Interviewer: The target is a bacterial AMP-binding protein: IIIQKNDERLEKMICHIDDFLQKSVKKFPQKMLFKEMGGASITYKEFDDLSQKVASKLLNTLTPTFTQSPILIILPKSINTLISFFGVAKSGNFYTLLDEKMPLERIEKIIKVLKPKAFITSKSLNLKLDLPTLYTEDFESYERDEEALTKARL

The starting minibinder is: SLAALIEFLRDWFQRQFPGVEMEPDDEDMSPEDQFETYYAFYPPIAPGILTEEELDALVDREEQ

In silico complex, binder last:
């Protein structure tokens, strides 16, 4: 039982990146996790909270909700990009990140092939795509849905 | 060594996100705690992510 239980934990940790982070969030929630050159910073708890809000928003974007689906992210590499990664993971989905300077024509070709269910970007990039869209500027306003998050992990 | 592995993961992250510093105040963290965080952000353990190379191959195939 103990050996099987440990094996299950290892497999889950290998298959789900969020499980590694949760140990650290619980241990030092108020410690600074990231700092940007522009002076922005975020703690473990703040990062986890925002990623939960993003995941909740994704799970409540379409009815019925989607899981195991591709999510398109177009952002410069920043703290918001990292929040988006874990928001997608917590929602039971997966992502691909595209360069923010990628020509629109190529983005549209990728969308046609990939068929992502949602799009995460910044309002400052002025990218308009025919997809349900989450903006990084709105992340803090999203409502956490603990019931949806629990179901997505199952 | 664990110290060497942590330095490798830190250097890798800094190359991926050059404008972002992970764990800037890690003086009072154990090596094990540092590793847990750095490992969580190392993409080879994140299944389902398509690389840009994989996406390019898919796009090229569709255009043919």
């Amino acid at each position: 039982i103990i050996i099987q239980k440990n094996d299950e934990r290892l497999e889950k940790m290998i298959c789900h990146i969020d499980d590694f982070l949760q140990k650290s969030v619980k241990k030092f929630p108020q410690k600074m996790l990231f700092k940007e050159m522009g002076g922005a910073s975020i703690t473990y708890k703040e990062f986890d909270d925002l990623s939960q809000k993003v995941a909740s928003k994704l799970l409540n974007t379409l009815t019925p909700t989607f899981t195991q689906s591709p999510i398109l992210i177009i952002l410069p590499k920043s703290i918001n990009t990292l929040i988006s990664f874990f928001g997608v993971a917590k929602s039971g989905n997966f992502y691909t990140l595209l360069d923010e300077k990628m020509p629109l024509e190529r983005i549209e070709k990728i969308i046609k092939v990939l068929k992502p269910k949602a799009f995460i970007t910044s309002k400052s990039l002025n990218l308009k795509l025919d997809l349900p869209t989450l903006y990084t500027e709105d992340f803090e306003s999203y409502e956490r849905d603990e019931e949806a998050l629990t179901k997505a992990r199952l | 060594s664990l110290a060497a592995l942590i330095e490798f993961l830190r250097d890798w992250f800094q190359r991926q996100f050059p404008g972002v510093e992970m764990e800037p105040d890690d003086e009072d963290m154990s090596p094990e705690d540092q590793f847990e965080t750095y490992y969580a952000f190392y993409p080879p353990i994140a299944p389902g992510i398509l690389t840009e190379e994989e996406l390019d191959a898919l796009v090229d195939r569709e255009e043919q």

All structures and binding outcomes here are computed predictions, not measurements.

Does the variant with binder mutations aspartate 25 to glutamate, aspartate 56 to threonine and valine 59 to alanine hold the target more tightly?

Designer: Seemingly not; its predicted grip stays similar, so the starting design remains the incumbent. Glu25 keeps the backbone hydrogen bond to target Lys31. Thr56 replaces a salt bridge to target Arg106 with a hydrogen bond, and the smaller Ala59 reaches target Lys109 but no longer Ile110. Together, these changes appear tolerated.

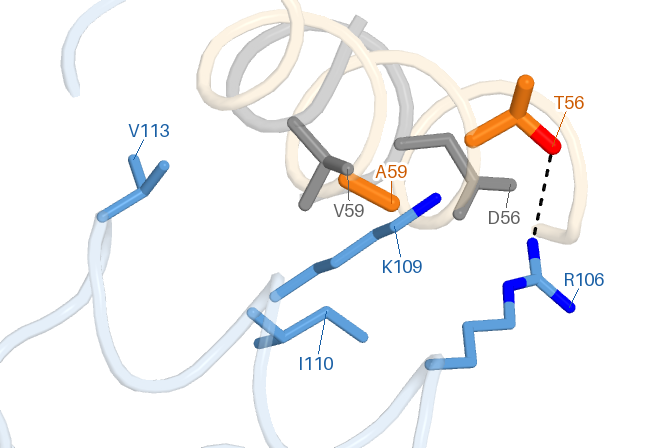
Valine 59 to alanine and aspartate 56 to threonine, old side chains gray and new orange, with target Arg106, Lys109 and Ile110 in blue. Throughout, dashed lines are the polar contacts of just the one model drawn; the text goes by what most predictions agree on, which may be fewer bonds.

Interviewer: Does binding get worse or better with glycine 19 to tryptophan?

Designer: Worse, the prediction says. This loop position keeps its backbone bond to target Met37, and the new ring reaches target Lys77 and Ser78. But binder Gln16 and Phe17 lose their hold on that lysine, so the bulky ring may be displacing its neighbours.

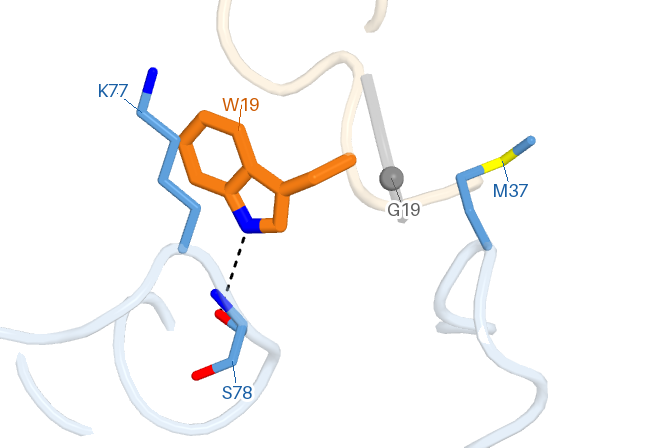
Glycine 19 to tryptophan, with target Met37, Lys77 and Ser78.

Interviewer: With phenylalanine 17 to serine, does the binder become less sticky?

Designer: Yes, it is predicted to be less sticky. The loop's Phe17 lies against target Lys77, Thr81, Leu82 and Phe85. Small, polar serine probably cannot cover that largely greasy patch, although its own placement is uncertain.

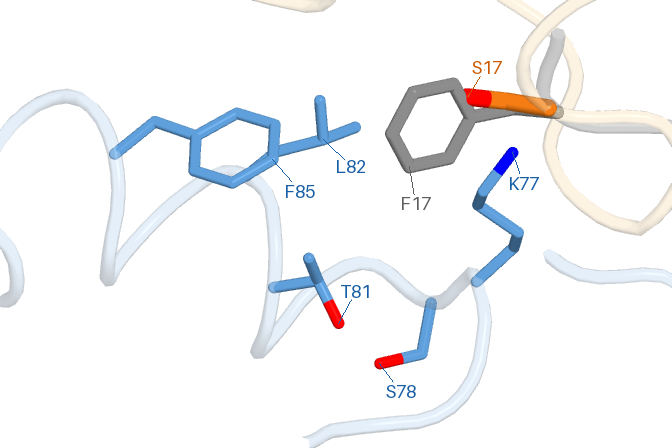
Phenylalanine 17 to serine, with target Lys77, Thr81, Leu82 and Phe85.

Interviewer: Does combining glutamine 16 to histidine, glutamate 23 to leucine and phenylalanine 41 to methionine reduce affinity?

Designer: No, predicted affinity increases, and this becomes the incumbent. His16 keeps the backbone bond to target Lys77. In the loop, Leu23 trades a hydrogen bond to target Tyr44 for nonpolar packing against it. Met41, in the second helix, touches less than phenylalanine but still meets target Leu33, Phe34 and Phe86. No single mutation can take the credit.

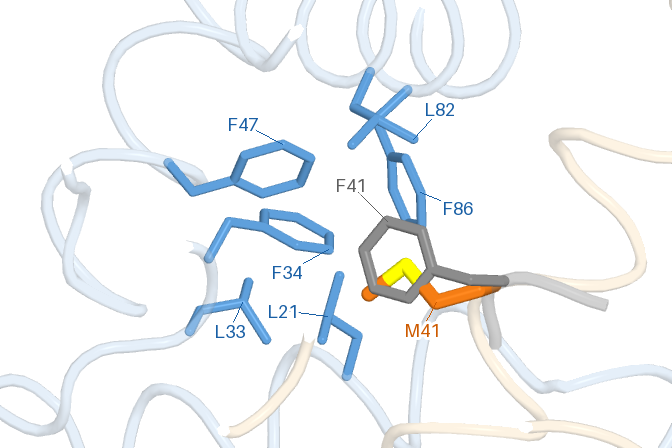
Phenylalanine 41 to methionine, with target Leu21, Leu33, Phe34 and Phe86.

Interviewer: True or false: with tryptophan 12 to alanine, aspartate 28 to glutamate, glutamate 36 to glycine and proline 44 to isoleucine, binding falls below the incumbent's.

Designer: True, it is predicted to bind less well. Ile44 adds contacts with target Ile17, Phe85 and Ala89, but position 28 loses its salt bridge to target Lys31. Gly36 may loosen the second helix, and Trp12, with no steady target contact, may support the binder's fold.

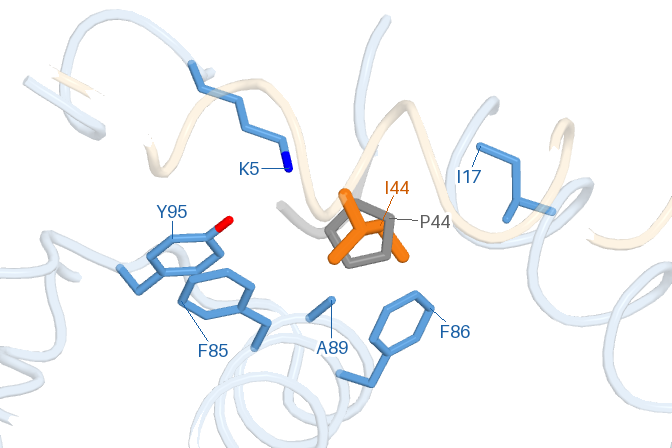
Proline 44 to isoleucine, with target Ile17, Phe85, Phe86 and Ala89.

Interviewer: Does the methionine 29 to alanine variant gain or lose affinity?

Designer: It loses predicted affinity. Met29 rests on target Phe28 and Lys31, whereas alanine only grazes the lysine. Binder Asp25 and Asp28 also lose their bonds to it. New salt bridges form elsewhere, but the long side chain seems to help seat this loop.

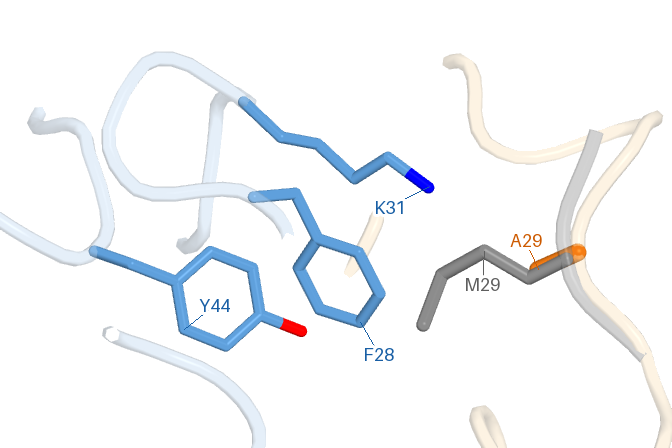
Methionine 29 to alanine, with target Phe28, Lys31 and Tyr44.

Interviewer: Do glycine 19 to glutamate, proline 24 to phenylalanine, aspartate 33 to leucine and glutamate 52 to tyrosine together tighten the hold?

Designer: Seemingly not; the predicted grip loosens greatly. The new residues cannot be placed reliably, so the cause is unclear. Removing the acids that pair with target Lys27 and Arg106 could contribute, as could replacing the proline against target Met32.

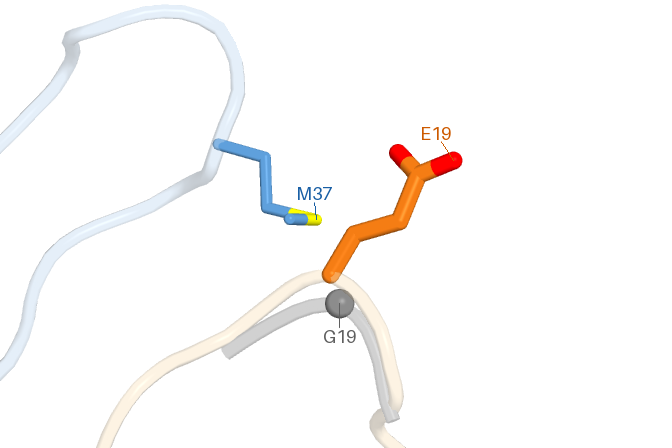
Glycine 19 to glutamate, with target Met37.

Interviewer: Is binding worse or better with glycine 19 to leucine, glutamate 21 to arginine, methionine 29 to glutamate and methionine 41 to leucine?

Designer: Much worse, by prediction. The backbone bonds to target Met37 and Lys35 survive, and Glu29 gains a salt bridge to target Lys31. However, Leu41 misses target Leu33, and binder His16, Leu23 and Pro24 lose contacts. Replacing Gly19 again accompanies a loss, though it is not isolated here.

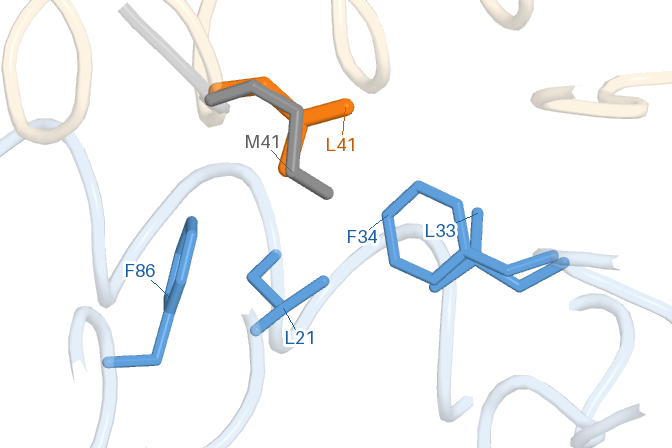
Methionine 41 to leucine, with target Leu33, Phe34 and Phe86.

Interviewer: With aspartate 25 to glutamate alone, does the binder become less sticky?

Designer: No, it is modelled as about equally sticky, and the incumbent stays. Either loop residue makes a backbone hydrogen bond to target Lys31, which may be why the extra length matters little.

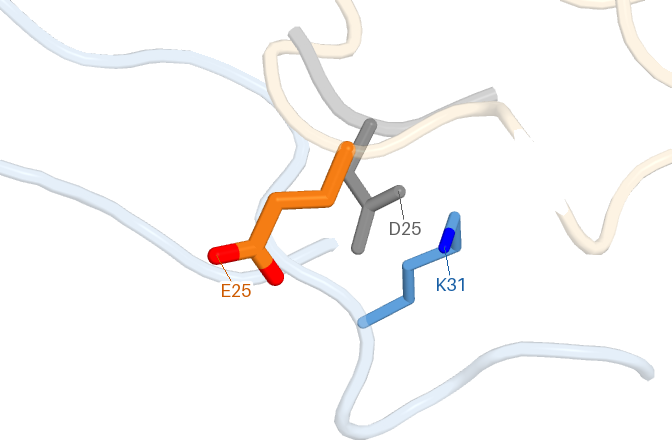
Aspartate 25 to glutamate, with target Lys31.

Interviewer: Do phenylalanine 17 to histidine, glycine 48 to arginine, isoleucine 49 to valine and leucine 55 to lysine together reduce affinity?

Designer: Yes, computed affinity decreases, and the binder shifts. His17 keeps target Leu82 and Phe85 but loses Lys77 and Thr81. Arg48 lacks glycine's backbone bond to target Leu97, and Lys55 leaves target Leu98. Polar replacements probably suit these nonpolar surfaces poorly.

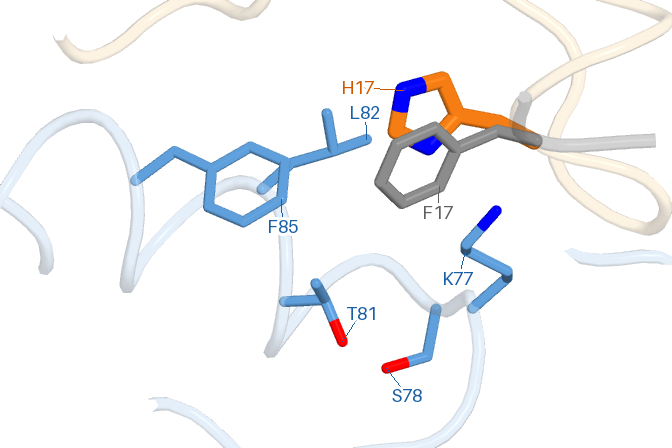
Phenylalanine 17 to histidine, with target Lys77, Thr81, Leu82 and Phe85.

Interviewer: Tell me whether the valine 20 to glycine variant gains or loses affinity.

Designer: It loses a great deal of predicted affinity. Val20 sits in the binder's strand against target Phe34 and Ser78. Glycine's placement is unresolved, but it plausibly costs both that packing and the strand preference of a branched side chain.

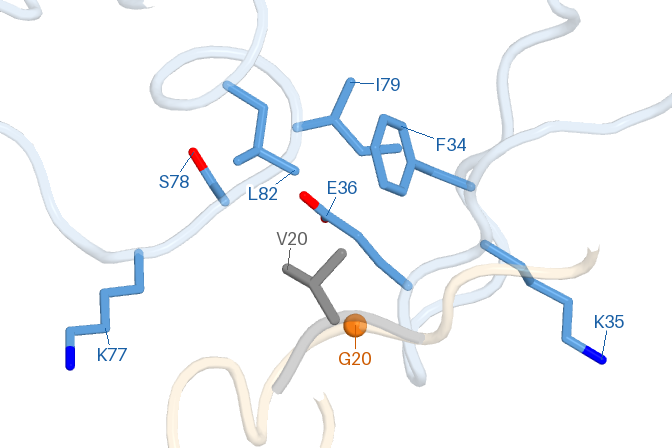
Valine 20 to glycine, with target Phe34 and Ser78.

Interviewer: Does the proline 44 to valine variant hold on more tightly?

Designer: Seemingly yes, by prediction, and it becomes the incumbent. Valine keeps proline's contact with target Phe86 and backbone bond to target Tyr95, while adding target Ile17 and Phe85. It probably fills this hydrophobic patch better and may regularize the second helix. Isoleucine makes similar contacts, so that earlier variant's loss may stem from its other mutations.

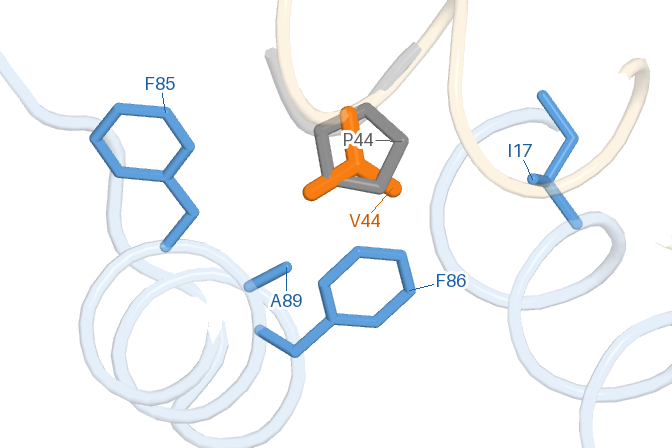
Proline 44 to valine, with target Ile17, Phe85, Phe86 and Ala89.

Interviewer: Does binding get worse or better with glutamate 36 to glycine?

Designer: Worse is the prediction. Glu36 only brushes target Ser24, and glycine only brushes target Phe20, so direct contacts explain little. Binder Ala40 also comes away from that phenylalanine, perhaps because flexible glycine unsettles their helix.

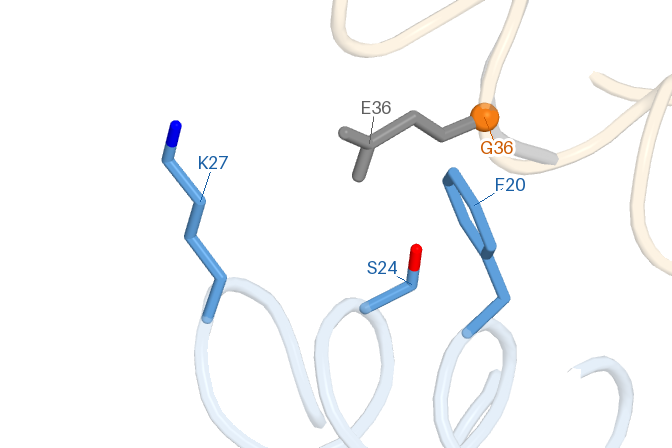
Glutamate 36 to glycine, with target Phe20, Ser24 and Lys27.

Interviewer: With tyrosine 39 to phenylalanine, is the binder less sticky?

Designer: No, it is expected to be about as sticky, so tyrosine stays. Both rings reach from the second helix to target Phe20, suggesting the hydroxyl adds little.

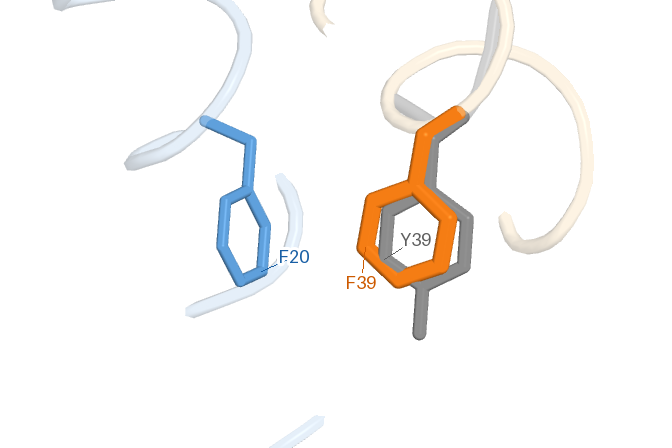
Tyrosine 39 to phenylalanine, with target Phe20.

Interviewer: Does combining methionine 22 to leucine, glutamate 27 to aspartate, proline 43 to arginine and aspartate 60 to glutamate reduce affinity?

Designer: No, predicted affinity increases, making this the incumbent. In the strand, Leu22 keeps target Phe34 and adds Leu33. Arg43 meets target Ile17 as proline does, but may suit a helix better. Positions 27 and 60 make no lasting target contact, and binder Ala40 and Val44 lose some contacts, so the source of the gain is uncertain.

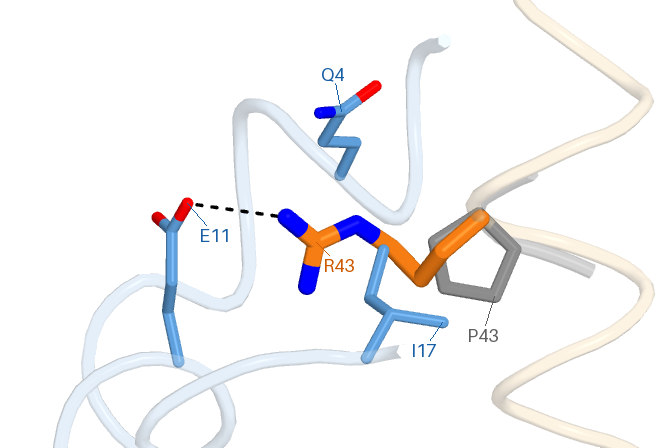
Proline 43 to arginine, with target Gln4, Glu11 and Ile17.

Interviewer: True or false: with tyrosine 39 to histidine, tyrosine 42 to glutamine, isoleucine 45 to leucine and proline 47 to isoleucine, the binder no longer binds as well as the incumbent.

Designer: True, modelled binding is weaker. Ile47 gains target Ile17, Ala89 and Tyr95, and His39 meets target Phe20. But Leu45 loses target Leu82, while binder Gly48 and Leu55 release target Leu97 and Leu98. The new packing may come at the expense of the adjoining interface.

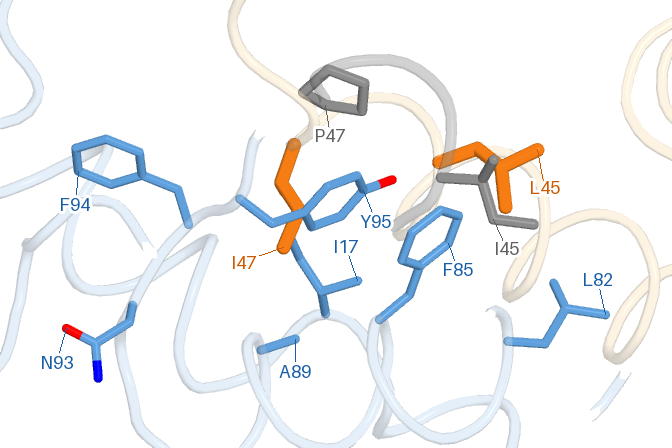
Proline 47 to isoleucine and isoleucine 45 to leucine, with target Ile17, Leu82, Phe85, Ala89 and Tyr95.

Interviewer: Is affinity gained or lost with proline 24 to threonine, aspartate 33 to glutamine and tyrosine 39 to asparagine?

Designer: Predicted affinity is lost. Thr24 gives up proline's packing on target Met32 and Lys35. Neutral Gln33 cannot form the salt bridge to target Lys27 and only skims target Phe28. Either change could matter; position 39 has no steady contact before or after.

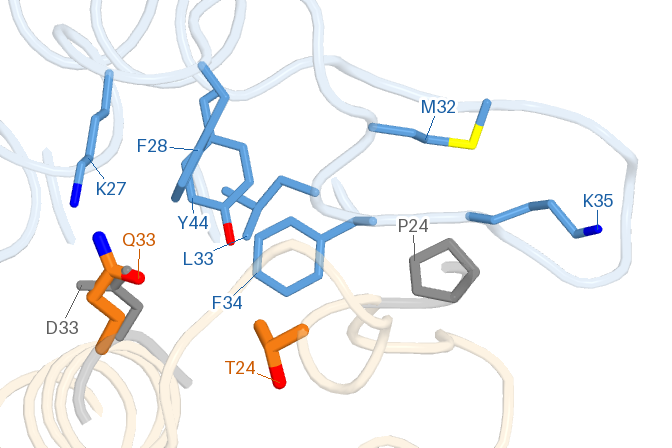
Aspartate 33 to glutamine and proline 24 to threonine, with target Lys27, Phe28, Met32 and Lys35.

Interviewer: Which design comes out best overall?

Designer: The incumbent carrying His16, Leu22, Leu23, Asp27, Met41, Arg43, Val44 and Glu60. It is predicted to bind far better than the start, with a confidently modelled interface. Its sequence is: SLAALIEFLRDWFQRHFPGVELLPDDDDMSPEDQFETYYAMYRVIAPGILTEEELDALVEREEQ

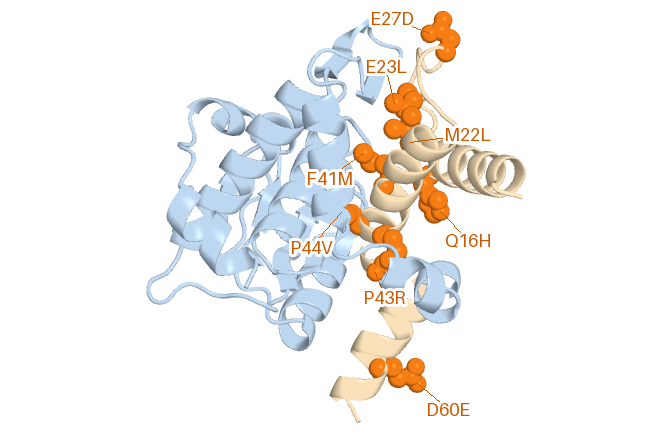
The final complex, with the target pale blue, the binder pale orange and side chains that differ from the start as orange spheres.

Interviewer: What does this target want from a binder?

Designer: The predictions favor a short strand and its flanking residues pairing with the backbone of target Leu33, Lys35 and Met37, beside hydrophobic cover for target Phe34, Leu82, Phe85 and Phe86. Single mutations support a large nonpolar ring at binder position 17, valine at 20 and 44, and a long side chain like methionine at 29.

With less certainty, since they change in groups, the predictions favor leucine at 22 and 23, proline at 24, methionine at 41, isoleucine at 45, glycine at 48 and leucine at 55. The same holds for acids at 28, 33 and 52, facing target Lys31, Lys27 and Arg106.

They disfavor bulk at binder position 19, glycine at 20 or 36, and polar replacements for the hydrophobic anchors. Added contacts are no guarantee of better predicted binding, especially when neighbouring residues lose theirs.